# Single-Residue Edits in a Helical Minibinder for an SH3 Domain-Containing Protein

The only acidic side chain at this binding site is a glutamate on a strand. Around it lies a mostly uncharged surface of tyrosines, isoleucines and prolines, so a binder must satisfy one negative charge while covering a broad apolar and aromatic face. The target is an SH3 domain-containing protein from *Moraxella cuniculi*. All structures and effects described here were computed from models; none was measured by experiment.

Target sequence: MKIIKPLILGSVLTLSSGIASQVNAGTGGWCTVVNARTPLNIRIAPGAENPIIGTLKNGSPVTQDYITYYDSKGRTWKYISQPSSSIEGYVRAKYLKCKD

Starting binder, an 84-residue minibinder: SEARRRLEEFLAEGDALLARADSFPSGRALFEEVKRLMGEAVPAMSPEDRLRAAAVVRYLEENPEYAYDIFSAFLRFIRRRLAQ

Modelled complex:
């Protein structure tokens, strides 16, 4: 069940993997912004109707949480954070190339 | 500050909720508790963070299967806000 996602600290859901402390910006979850002819918008929630809180230049490195979110139109989004800033939010998944 | 203390309490309550998330029969059931906790914490949030909270709740109304993941991300966001 997707909504039951164990963190390393969770009891039963730890069955799914030894998790939160292993997935971090330094070792995995890396993505690069690709094909962004204009700066890629970062939004506060999945969906183009949501306010923009920042942008990413093409080529920017970001980290992901390994989840793909769908908006009401069936488009895909990723939750990302920048290692060099406090900005984190949702971007269209099509503009990310992720290592895993 | 009073707002900071309330948000720290919210983070602790949120962590406790997610630690027992597997006890919920559905994403909808988990989301209803997430919604309650977020609503109680809204008065302690900045105007910008209230907008984010509202957008998160709105998205989860239609997509409650993501309640765990999105609430976890929101808790991390608030924790980083308090660390600045």
């Amino acid at each position: 069940m997707k909504i039951i996602k164990p963190l390393i600290l969770g009891s039963v859901l730890t069955l799914s993997s030894g998790i939160a402390s292993q997935v971090n910006a330094g070792t995995g979850g890396w993505c690069t912004v690709v094909n962004a002819r204009t700066p890629l918008n970062i939004r506060i929630a999945p969906g183009a109707e949501n306010p923009i809180i920042g942008t990413l230049k093409n080529g920017s490195p970001v980290t992901q949480d390994y989840i793909t979110y769908y908006d009401s139109k069936g488009r895909t989004w990723k939750y990302i954070s920048q290692p060099s800033s406090s900005i984190e939010g949702y971007v269209r998944a099509k503009y990310l190339k992720c290592k895993d | 500050s009073e707002a900071r203390r309330r948000l720290e309490e919210f983070l602790a309550e949120g962590d406790a909720l997610l630690a027992r998330a597997d006890s919920f029969p559905s994403g909808r059931a988990l989301f209803e508790e997430v919604k309650r906790l977020m609503g109680e914490a809204v008065p302690a949030m900045s105007p910008e963070d209230r907008l984010r909270a509202a957008a998160v709740v709105r998205y989860l109304e239609e997509n409650p299967e993501y309640a765990y993941d999105i609430f976890s991300a929101f808790l991390r966001f608030i924790r980083r806000r308090l660390a600045q």

The glutamate is E88 of the target. With Y69, Y70, Y79, Y90 and I53 it belongs to the strands of the site, while I44, A45, P46, N50, P51, I67, T68 and S86 lie in loops. In the starting model, the binder met this surface with helix 3, helix 4 and the loop between them. On helix 3, binder R52 and A55 touched target I44, and binder Y59 lay against target P46. In the loop, binder Y66 covered target I67 and Y69. On helix 4, binder I70 met target Y69, A73 met Y79, and R80 formed a salt bridge with E88. Each variant below was compared with the running best, which at first was this starting design.

## 1. A55L

This edit replaced a small alanine on binder helix 3 with leucine. Bottom line on A55L: much poorer binding was predicted, and the running best stayed as it was. A55 had rested against target I44. The model gave no reliable placement for L55, so its new contacts could not be read. A likely reason is size: leucine is bulkier than alanine, and the space beside the target may have been too tight for it.

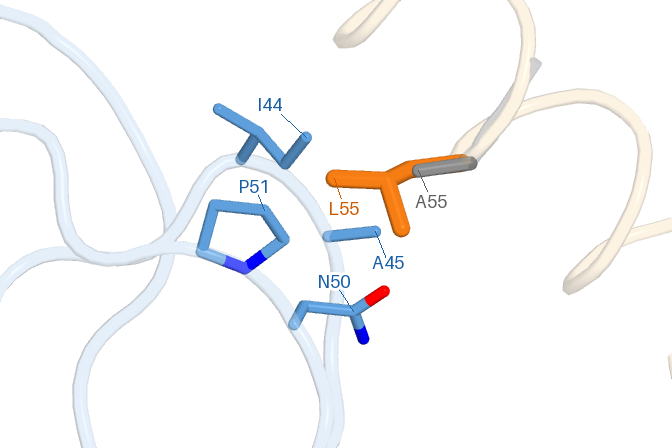
A55L laid onto the earlier design's pose, with the old side chain in gray, the new one in orange and target residues I44, A45, N50 and P51 in blue. In every panel, a dashed line is a polar contact in that particular model; only those that persist from model to model count as bonds in the text.

## 2. Y66Q

This edit exchanged the tyrosine in the binder's loop for glutamine. Carrying Y66Q, the complex was predicted to be less stable than the running best, which was therefore kept. Y66 had covered target I67 and Y69, and its side chain had hydrogen-bonded to the backbone of T68. Q66 instead hydrogen-bonded to the backbone of target Y70, and the binder shifted. The new polar contact probably did not make up for the lost aromatic ring.

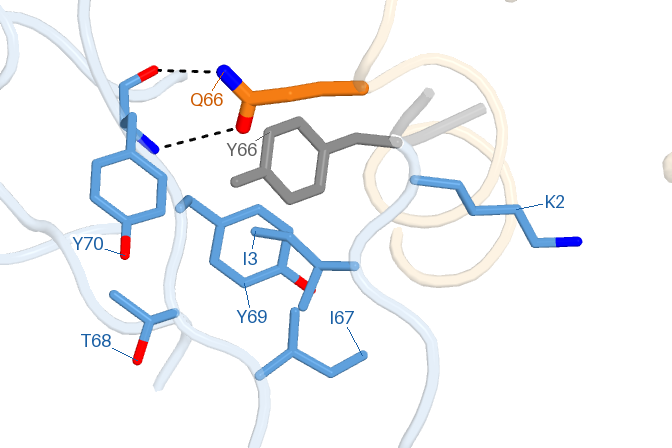
Y66Q beside target residues K2, I3, I67, T68, Y69 and Y70.

## 3. E65Q

This edit, next door in the loop, turned a glutamate into the neutral glutamine of similar size. Here E65Q was predicted to raise binding, and it was carried forward into the running best. E65 had made only marginal contact with target K2 and I3, and Q65 made no steady contact at all. Elsewhere, binder R80 gained a contact with target S86. These changes are small, and they do not clearly explain the improvement.

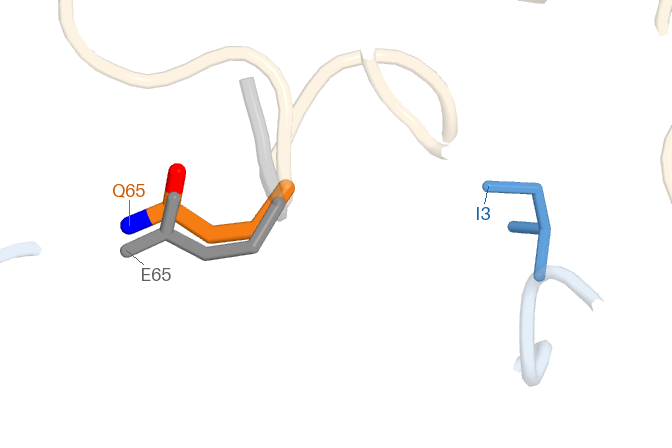
E65Q near target residue I3.

## 4. I70L

This edit swapped isoleucine on binder helix 4 for leucine, a side chain of the same size and polarity but different branching. Model output for I70L: strongly impaired binding to the target, so the running best was unchanged. L70 still touched target Y69, as I70 had. The losses were elsewhere: binder Y66 no longer met target I67, and binder R80 no longer met S86. The different shape of leucine may have disturbed the fit around it.

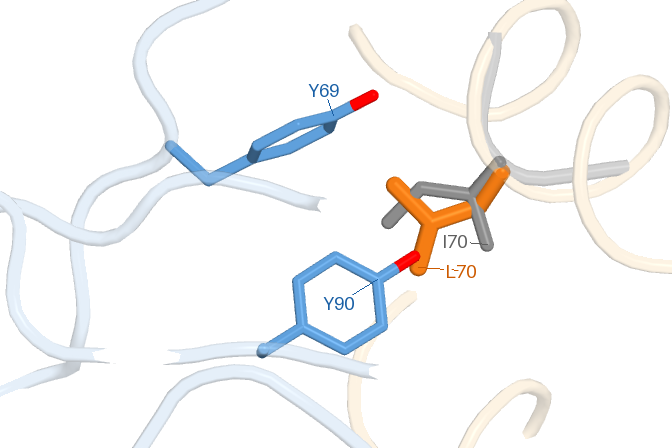
I70L near target residues Y69 and Y90, with the old binder laid onto the new pose.

## 5. I70M

This edit tried methionine at the same helix 4 position. With variant I70M on the binder, predicted affinity increased relative to the running best, and M70 was carried forward. I70 had touched only target Y69; M70 touched both Y69 and Y90. Methionine is long, unbranched and apolar, which probably let it cover more of the aromatic surface.

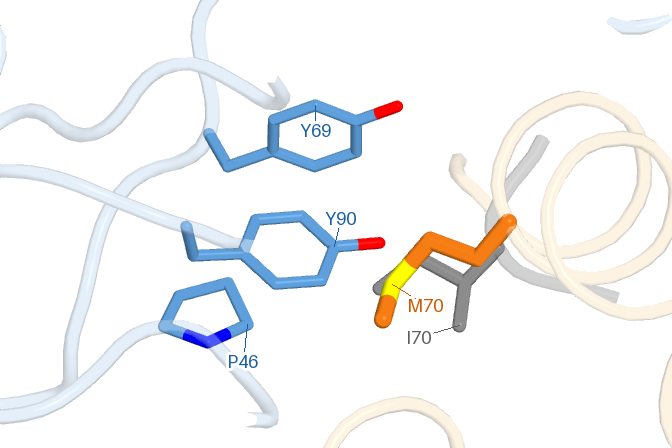
I70M near target residues P46, Y69 and Y90.

## 6. M70E

This edit put glutamate in place of the newly adopted methionine. Bottom line on M70E: much poorer binding was predicted, and M70 was retained. M70 had lain against target Y69 and Y90, whereas the model could not place E70 dependably. A negative charge is a poor substitute for an apolar side chain against two tyrosine rings, which is the likeliest reason.

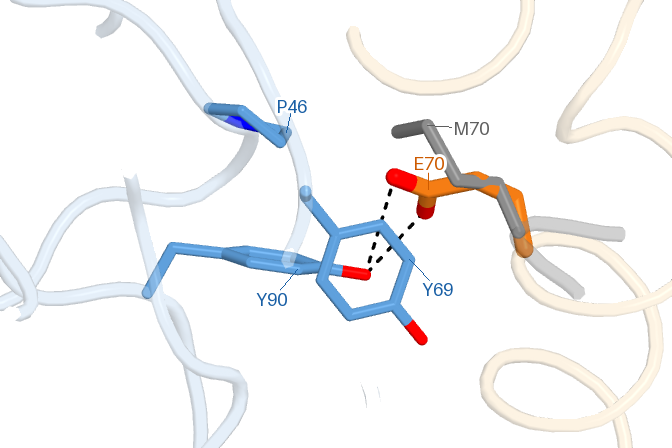
M70E near target residues P46, Y69 and Y90.

## 7. R52H

This edit changed arginine to histidine on binder helix 3. Carrying R52H, the complex was predicted to be more stable than the running best, and H52 was carried forward. R52 had touched target I44 and hydrogen-bonded to the backbone of E88. H52 gave up that hydrogen bond but kept I44 and added P51 and I53.

The whole binder also shifted. Binder A55 moved from target I44 to N50, M70 reached A45, and R76 hydrogen-bonded to Y79. The shorter, flatter histidine may suit this apolar patch, but its own share of the gain cannot be separated from that of the shift.

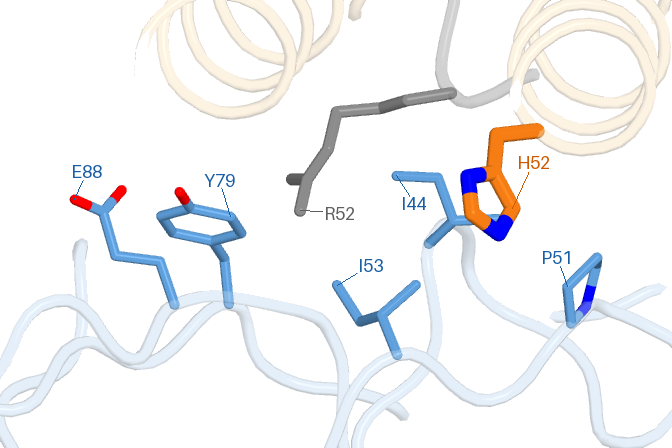
R52H near target residues I44, P51, I53, Y79 and E88.

## 8. Y66I

This edit returned to the loop tyrosine, replacing it with isoleucine. Here Y66I was predicted to lower binding greatly, and the running best stood. Y66 had covered target I67 and Y69 and hydrogen-bonded to the backbone of T68. No trustworthy position emerged for I66. Isoleucine is apolar but has no aromatic ring, so greasiness alone was probably not enough here.

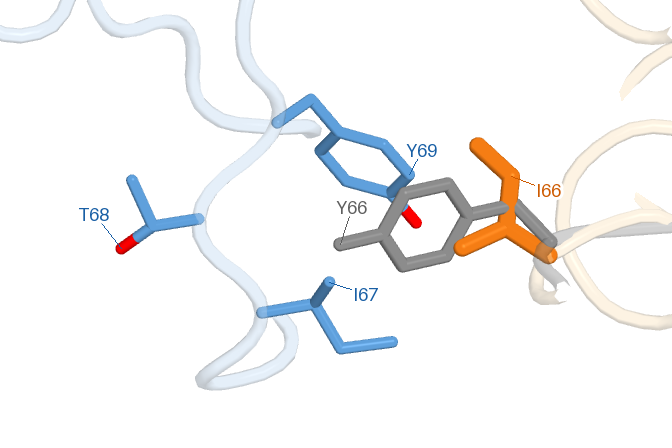
Y66I laid onto the earlier design's pose, near target residues I67, T68 and Y69.

## 9. A73V

This edit enlarged a helix 4 alanine to valine. Model output for A73V: strongly impaired binding to the target, and A73 was kept. V73 still touched target Y79, as A73 had, but the binder shifted. Binder F77 gained E88, while H52 lost P51 and I53 and A55 lost N50. The added bulk probably pushed the helix out of its earlier seat, at the expense of helix 3.

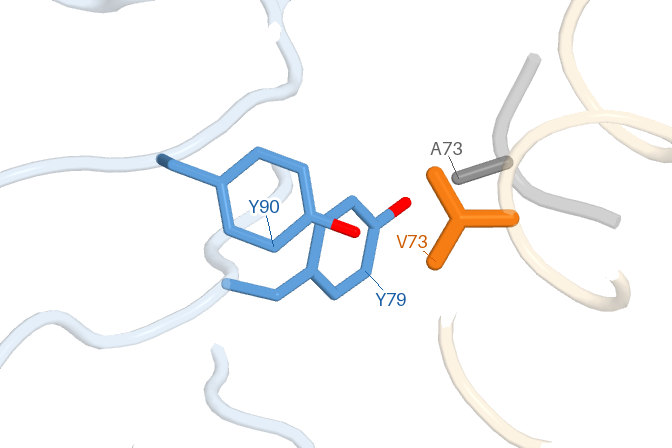
A73V near target residues Y79 and Y90.

## 10. M70D

This edit placed aspartate at position 70. With variant M70D on the binder, predicted affinity decreased sharply relative to the running best, which did not change. M70 by now touched target A45, P46, Y69 and Y90, and the model offered no dependable placement for D70. Aspartate is short and charged, so it probably could not replace methionine's apolar cover.

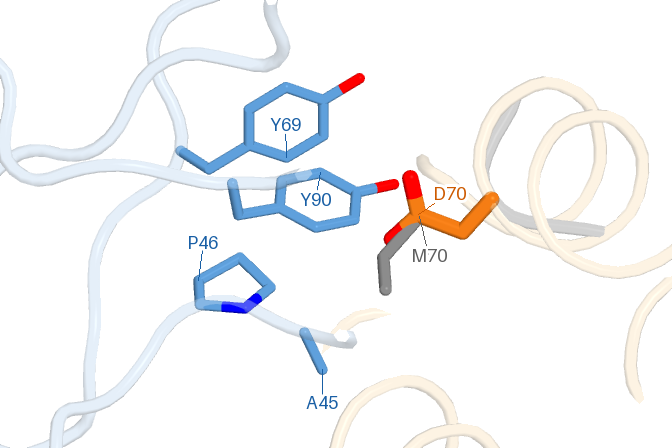
M70D laid onto the earlier design's pose, near target residues A45, P46, Y69 and Y90.

## 11. L51F

This edit substituted phenylalanine for leucine on binder helix 3. Bottom line on L51F: predicted binding was essentially unaffected, and the running best was kept. Both L51 and F51 only grazed the target's P51. Binder A55 exchanged its contact with target N50 for one with P51. A position at the edge of the interface would be expected to tolerate such a change.

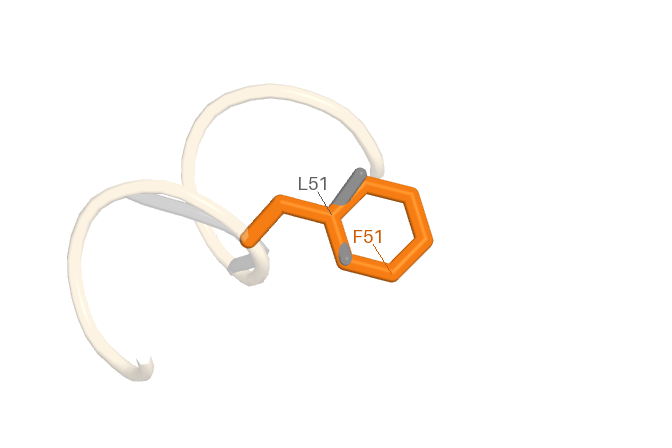
L51F on the binder, with the old binder laid onto the new pose and no target residue close enough to be drawn.

## 12. A73D

This edit converted the helix 4 alanine to aspartate. Carrying A73D, the complex was predicted to be far less stable than the running best, so A73 remained. D73 kept target Y79, hydrogen-bonded to Y69 and came up against D65, a residue of like charge. The binder shifted. Binder F77 gained E88, and R80 hydrogen-bonded to the backbone of Q82 and S85, but H52 lost P51 and I53 and A55 lost N50. Repulsion between the two acids probably contributed.

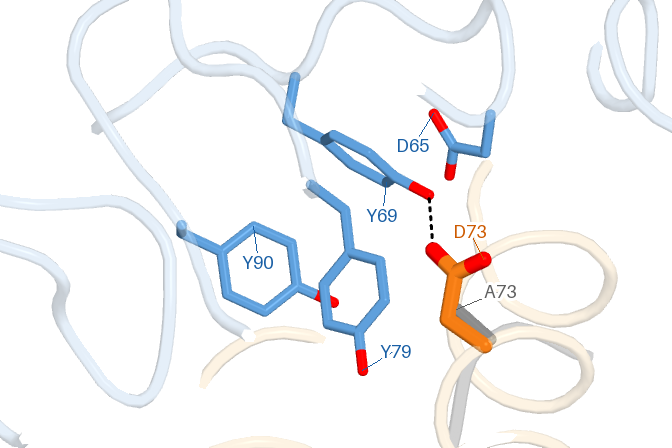
A73D near target residues D65, Y69, Y79 and Y90, with the old binder laid onto the new pose.

## 13. F77Q

This edit replaced a phenylalanine on binder helix 4 with glutamine. Here F77Q was predicted to lower binding, and F77 was retained. F77 had covered target I44 and I53; Q77 hydrogen-bonded to Y79 instead. Binder A55 also lost N50, and R80 lost its packing against E88. A polar side chain was probably a poor exchange for an aromatic one facing two isoleucines.

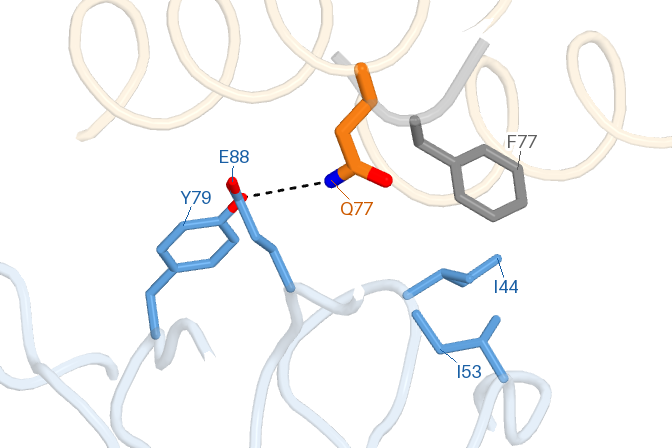
F77Q near target residues I44, I53, Y79 and E88.

## 14. R80I

This edit replaced the arginine near the end of helix 4 with isoleucine. Model output for R80I: nearly unaltered binding to the target, and the running best was kept. R80 had formed a salt bridge with target E88, hydrogen-bonded to the backbone of S86 and touched both residues. I80 kept only the contact with S86, and binder A55 lost N50. Isoleucine's remaining bulk at S86 may have compensated, though the contacts alone would have suggested a loss.

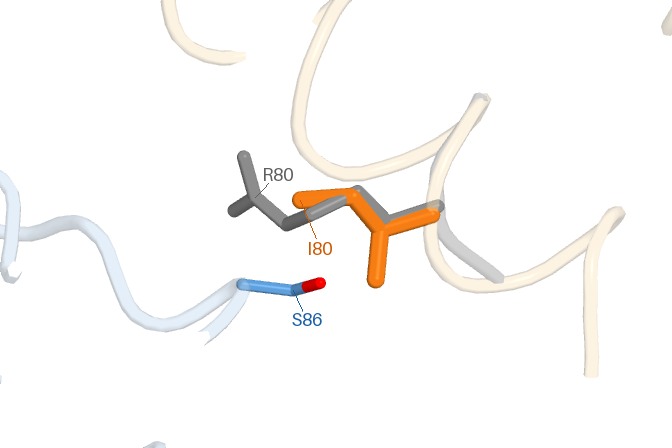
R80I near target residue S86, with the old binder laid onto the new pose.

## 15. Y66F

This edit removed only the hydroxyl group from the loop tyrosine. With variant Y66F on the binder, predicted affinity roughly matched that of the running best, which stayed in place. F66 still covered target I67 and Y69 but lost the hydrogen bond to the backbone of T68. The ring therefore appears to matter more here than the hydroxyl.

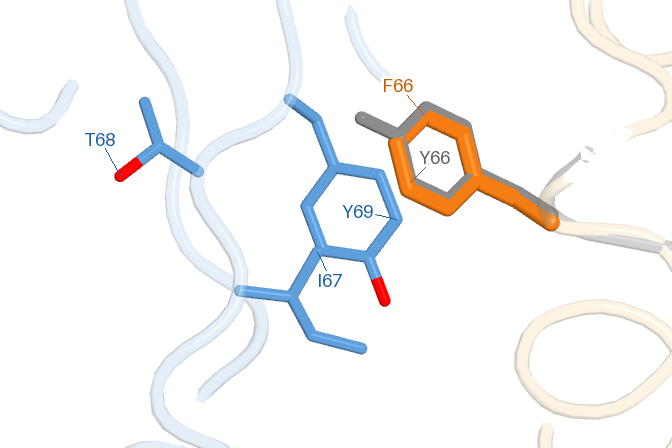
Y66F near target residues I67, T68 and Y69.

## 16. R80A

This edit cut the helix 4 arginine back to alanine. Bottom line on R80A: much poorer binding was predicted, and R80 was kept. The salt bridge with target E88 and the contacts with S86 disappeared, leaving A80 with no steady contact. The binder shifted: A55 exchanged target N50 for I44, and H52 lost P51 and I53. Alanine was probably too short to reach the target from here.

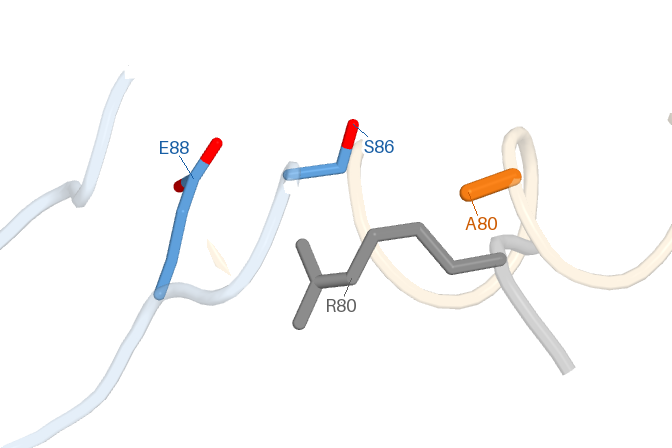
R80A near target residues S86 and E88.

## 17. Y59M

This edit changed the tyrosine on binder helix 3 to methionine. Carrying Y59M, the complex was predicted to be far less stable than the running best, and Y59 was retained. Y59 had lain against target P46, with its side chain hydrogen-bonded to the backbone of Y70. The model did not settle on a position for M59. Methionine has neither an aromatic ring nor a hydroxyl, and the loss of one or both probably mattered.

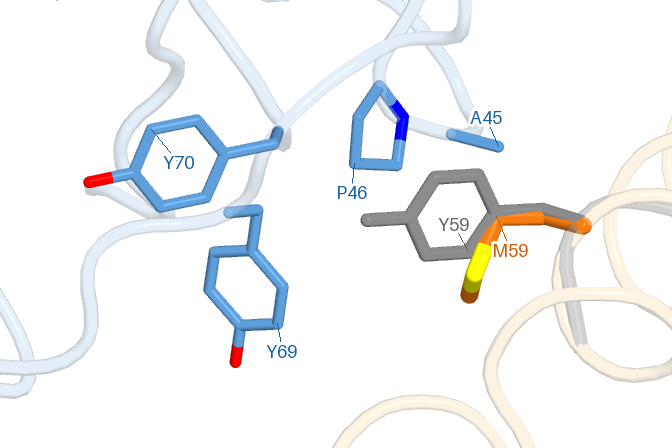
Y59M laid onto the earlier design's pose, near target residues A45, P46, Y69 and Y70.

## 18. M70I

This edit restored isoleucine at position 70, now in a binder that carried H52. Here M70I was predicted to keep binding about steady, and M70 was kept. I70 held target P46, Y69 and Y90 but gave up A45, while binder A55 gained P51 and Y68 gained K5. Both side chains are apolar and of similar size, which may be why either served in this pose.

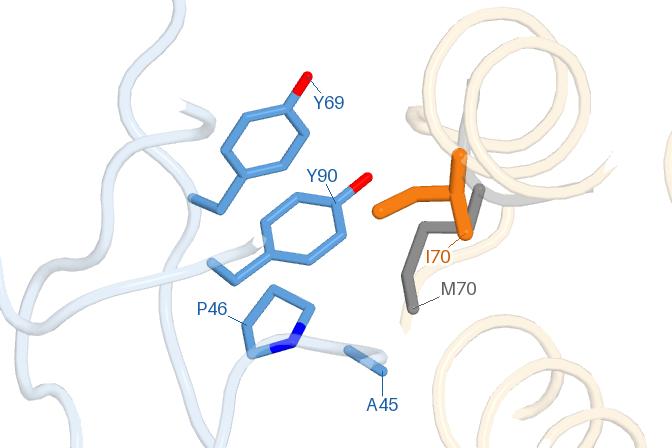
M70I near target residues A45, P46, Y69 and Y90.

## The Final Design

The overall best was the starting binder with E65Q, I70M and R52H. Its binding was predicted to be far better than that of the start.

Final binder: SEARRRLEEFLAEGDALLARADSFPSGRALFEEVKRLMGEAVPAMSPEDRLHAAAVVRYLEENPQYAYDMFSAFLRFIRRRLAQ

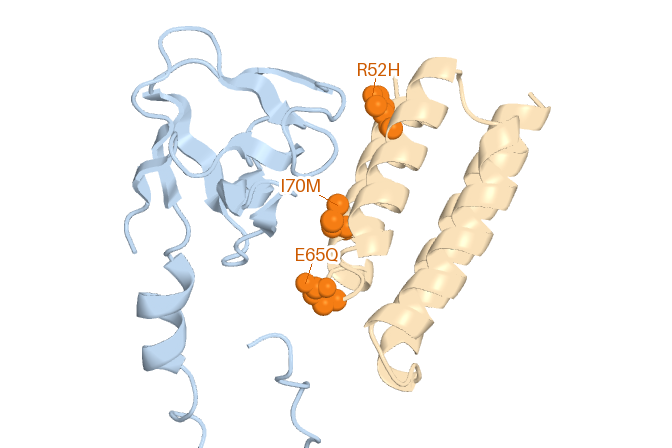
The whole final complex, target in pale blue and binder in pale orange, with the side chains that differ from the start shown as orange spheres.

## What This Target Wants from a Binder

The predictions favored a binder that covered the target's apolar and aromatic surface closely and kept charge at the edge. Position 66 called for an aromatic ring over target I67 and Y69: phenylalanine served about as well as tyrosine, while glutamine and isoleucine did not. Position 59 favored tyrosine against P46 and Y70, although only methionine was tried in its place. Position 77 favored phenylalanine over glutamine beside I44 and I53.

Position 70 needed an apolar side chain facing Y69 and Y90. Methionine was the safest choice, isoleucine was about equal once H52 was present, leucine fared badly in the earlier pose, and both acids were strongly disfavored. Position 52 favored histidine over arginine near I44, P51 and I53, though the accompanying shift leaves the cause uncertain.

Positions 55 and 73 were best left as alanine, since leucine at the first and valine or aspartate at the second were predicted to be costly. Position 80 needed reach: arginine could pair with E88, isoleucine did about as well without that salt bridge, and alanine fell short. At position 65, neutral glutamine was preferred to glutamate, for reasons the contacts leave open. The main things to avoid were acids facing the tyrosines, extra bulk where the helices sit close, and the loss of aromatic rings from the center of the interface.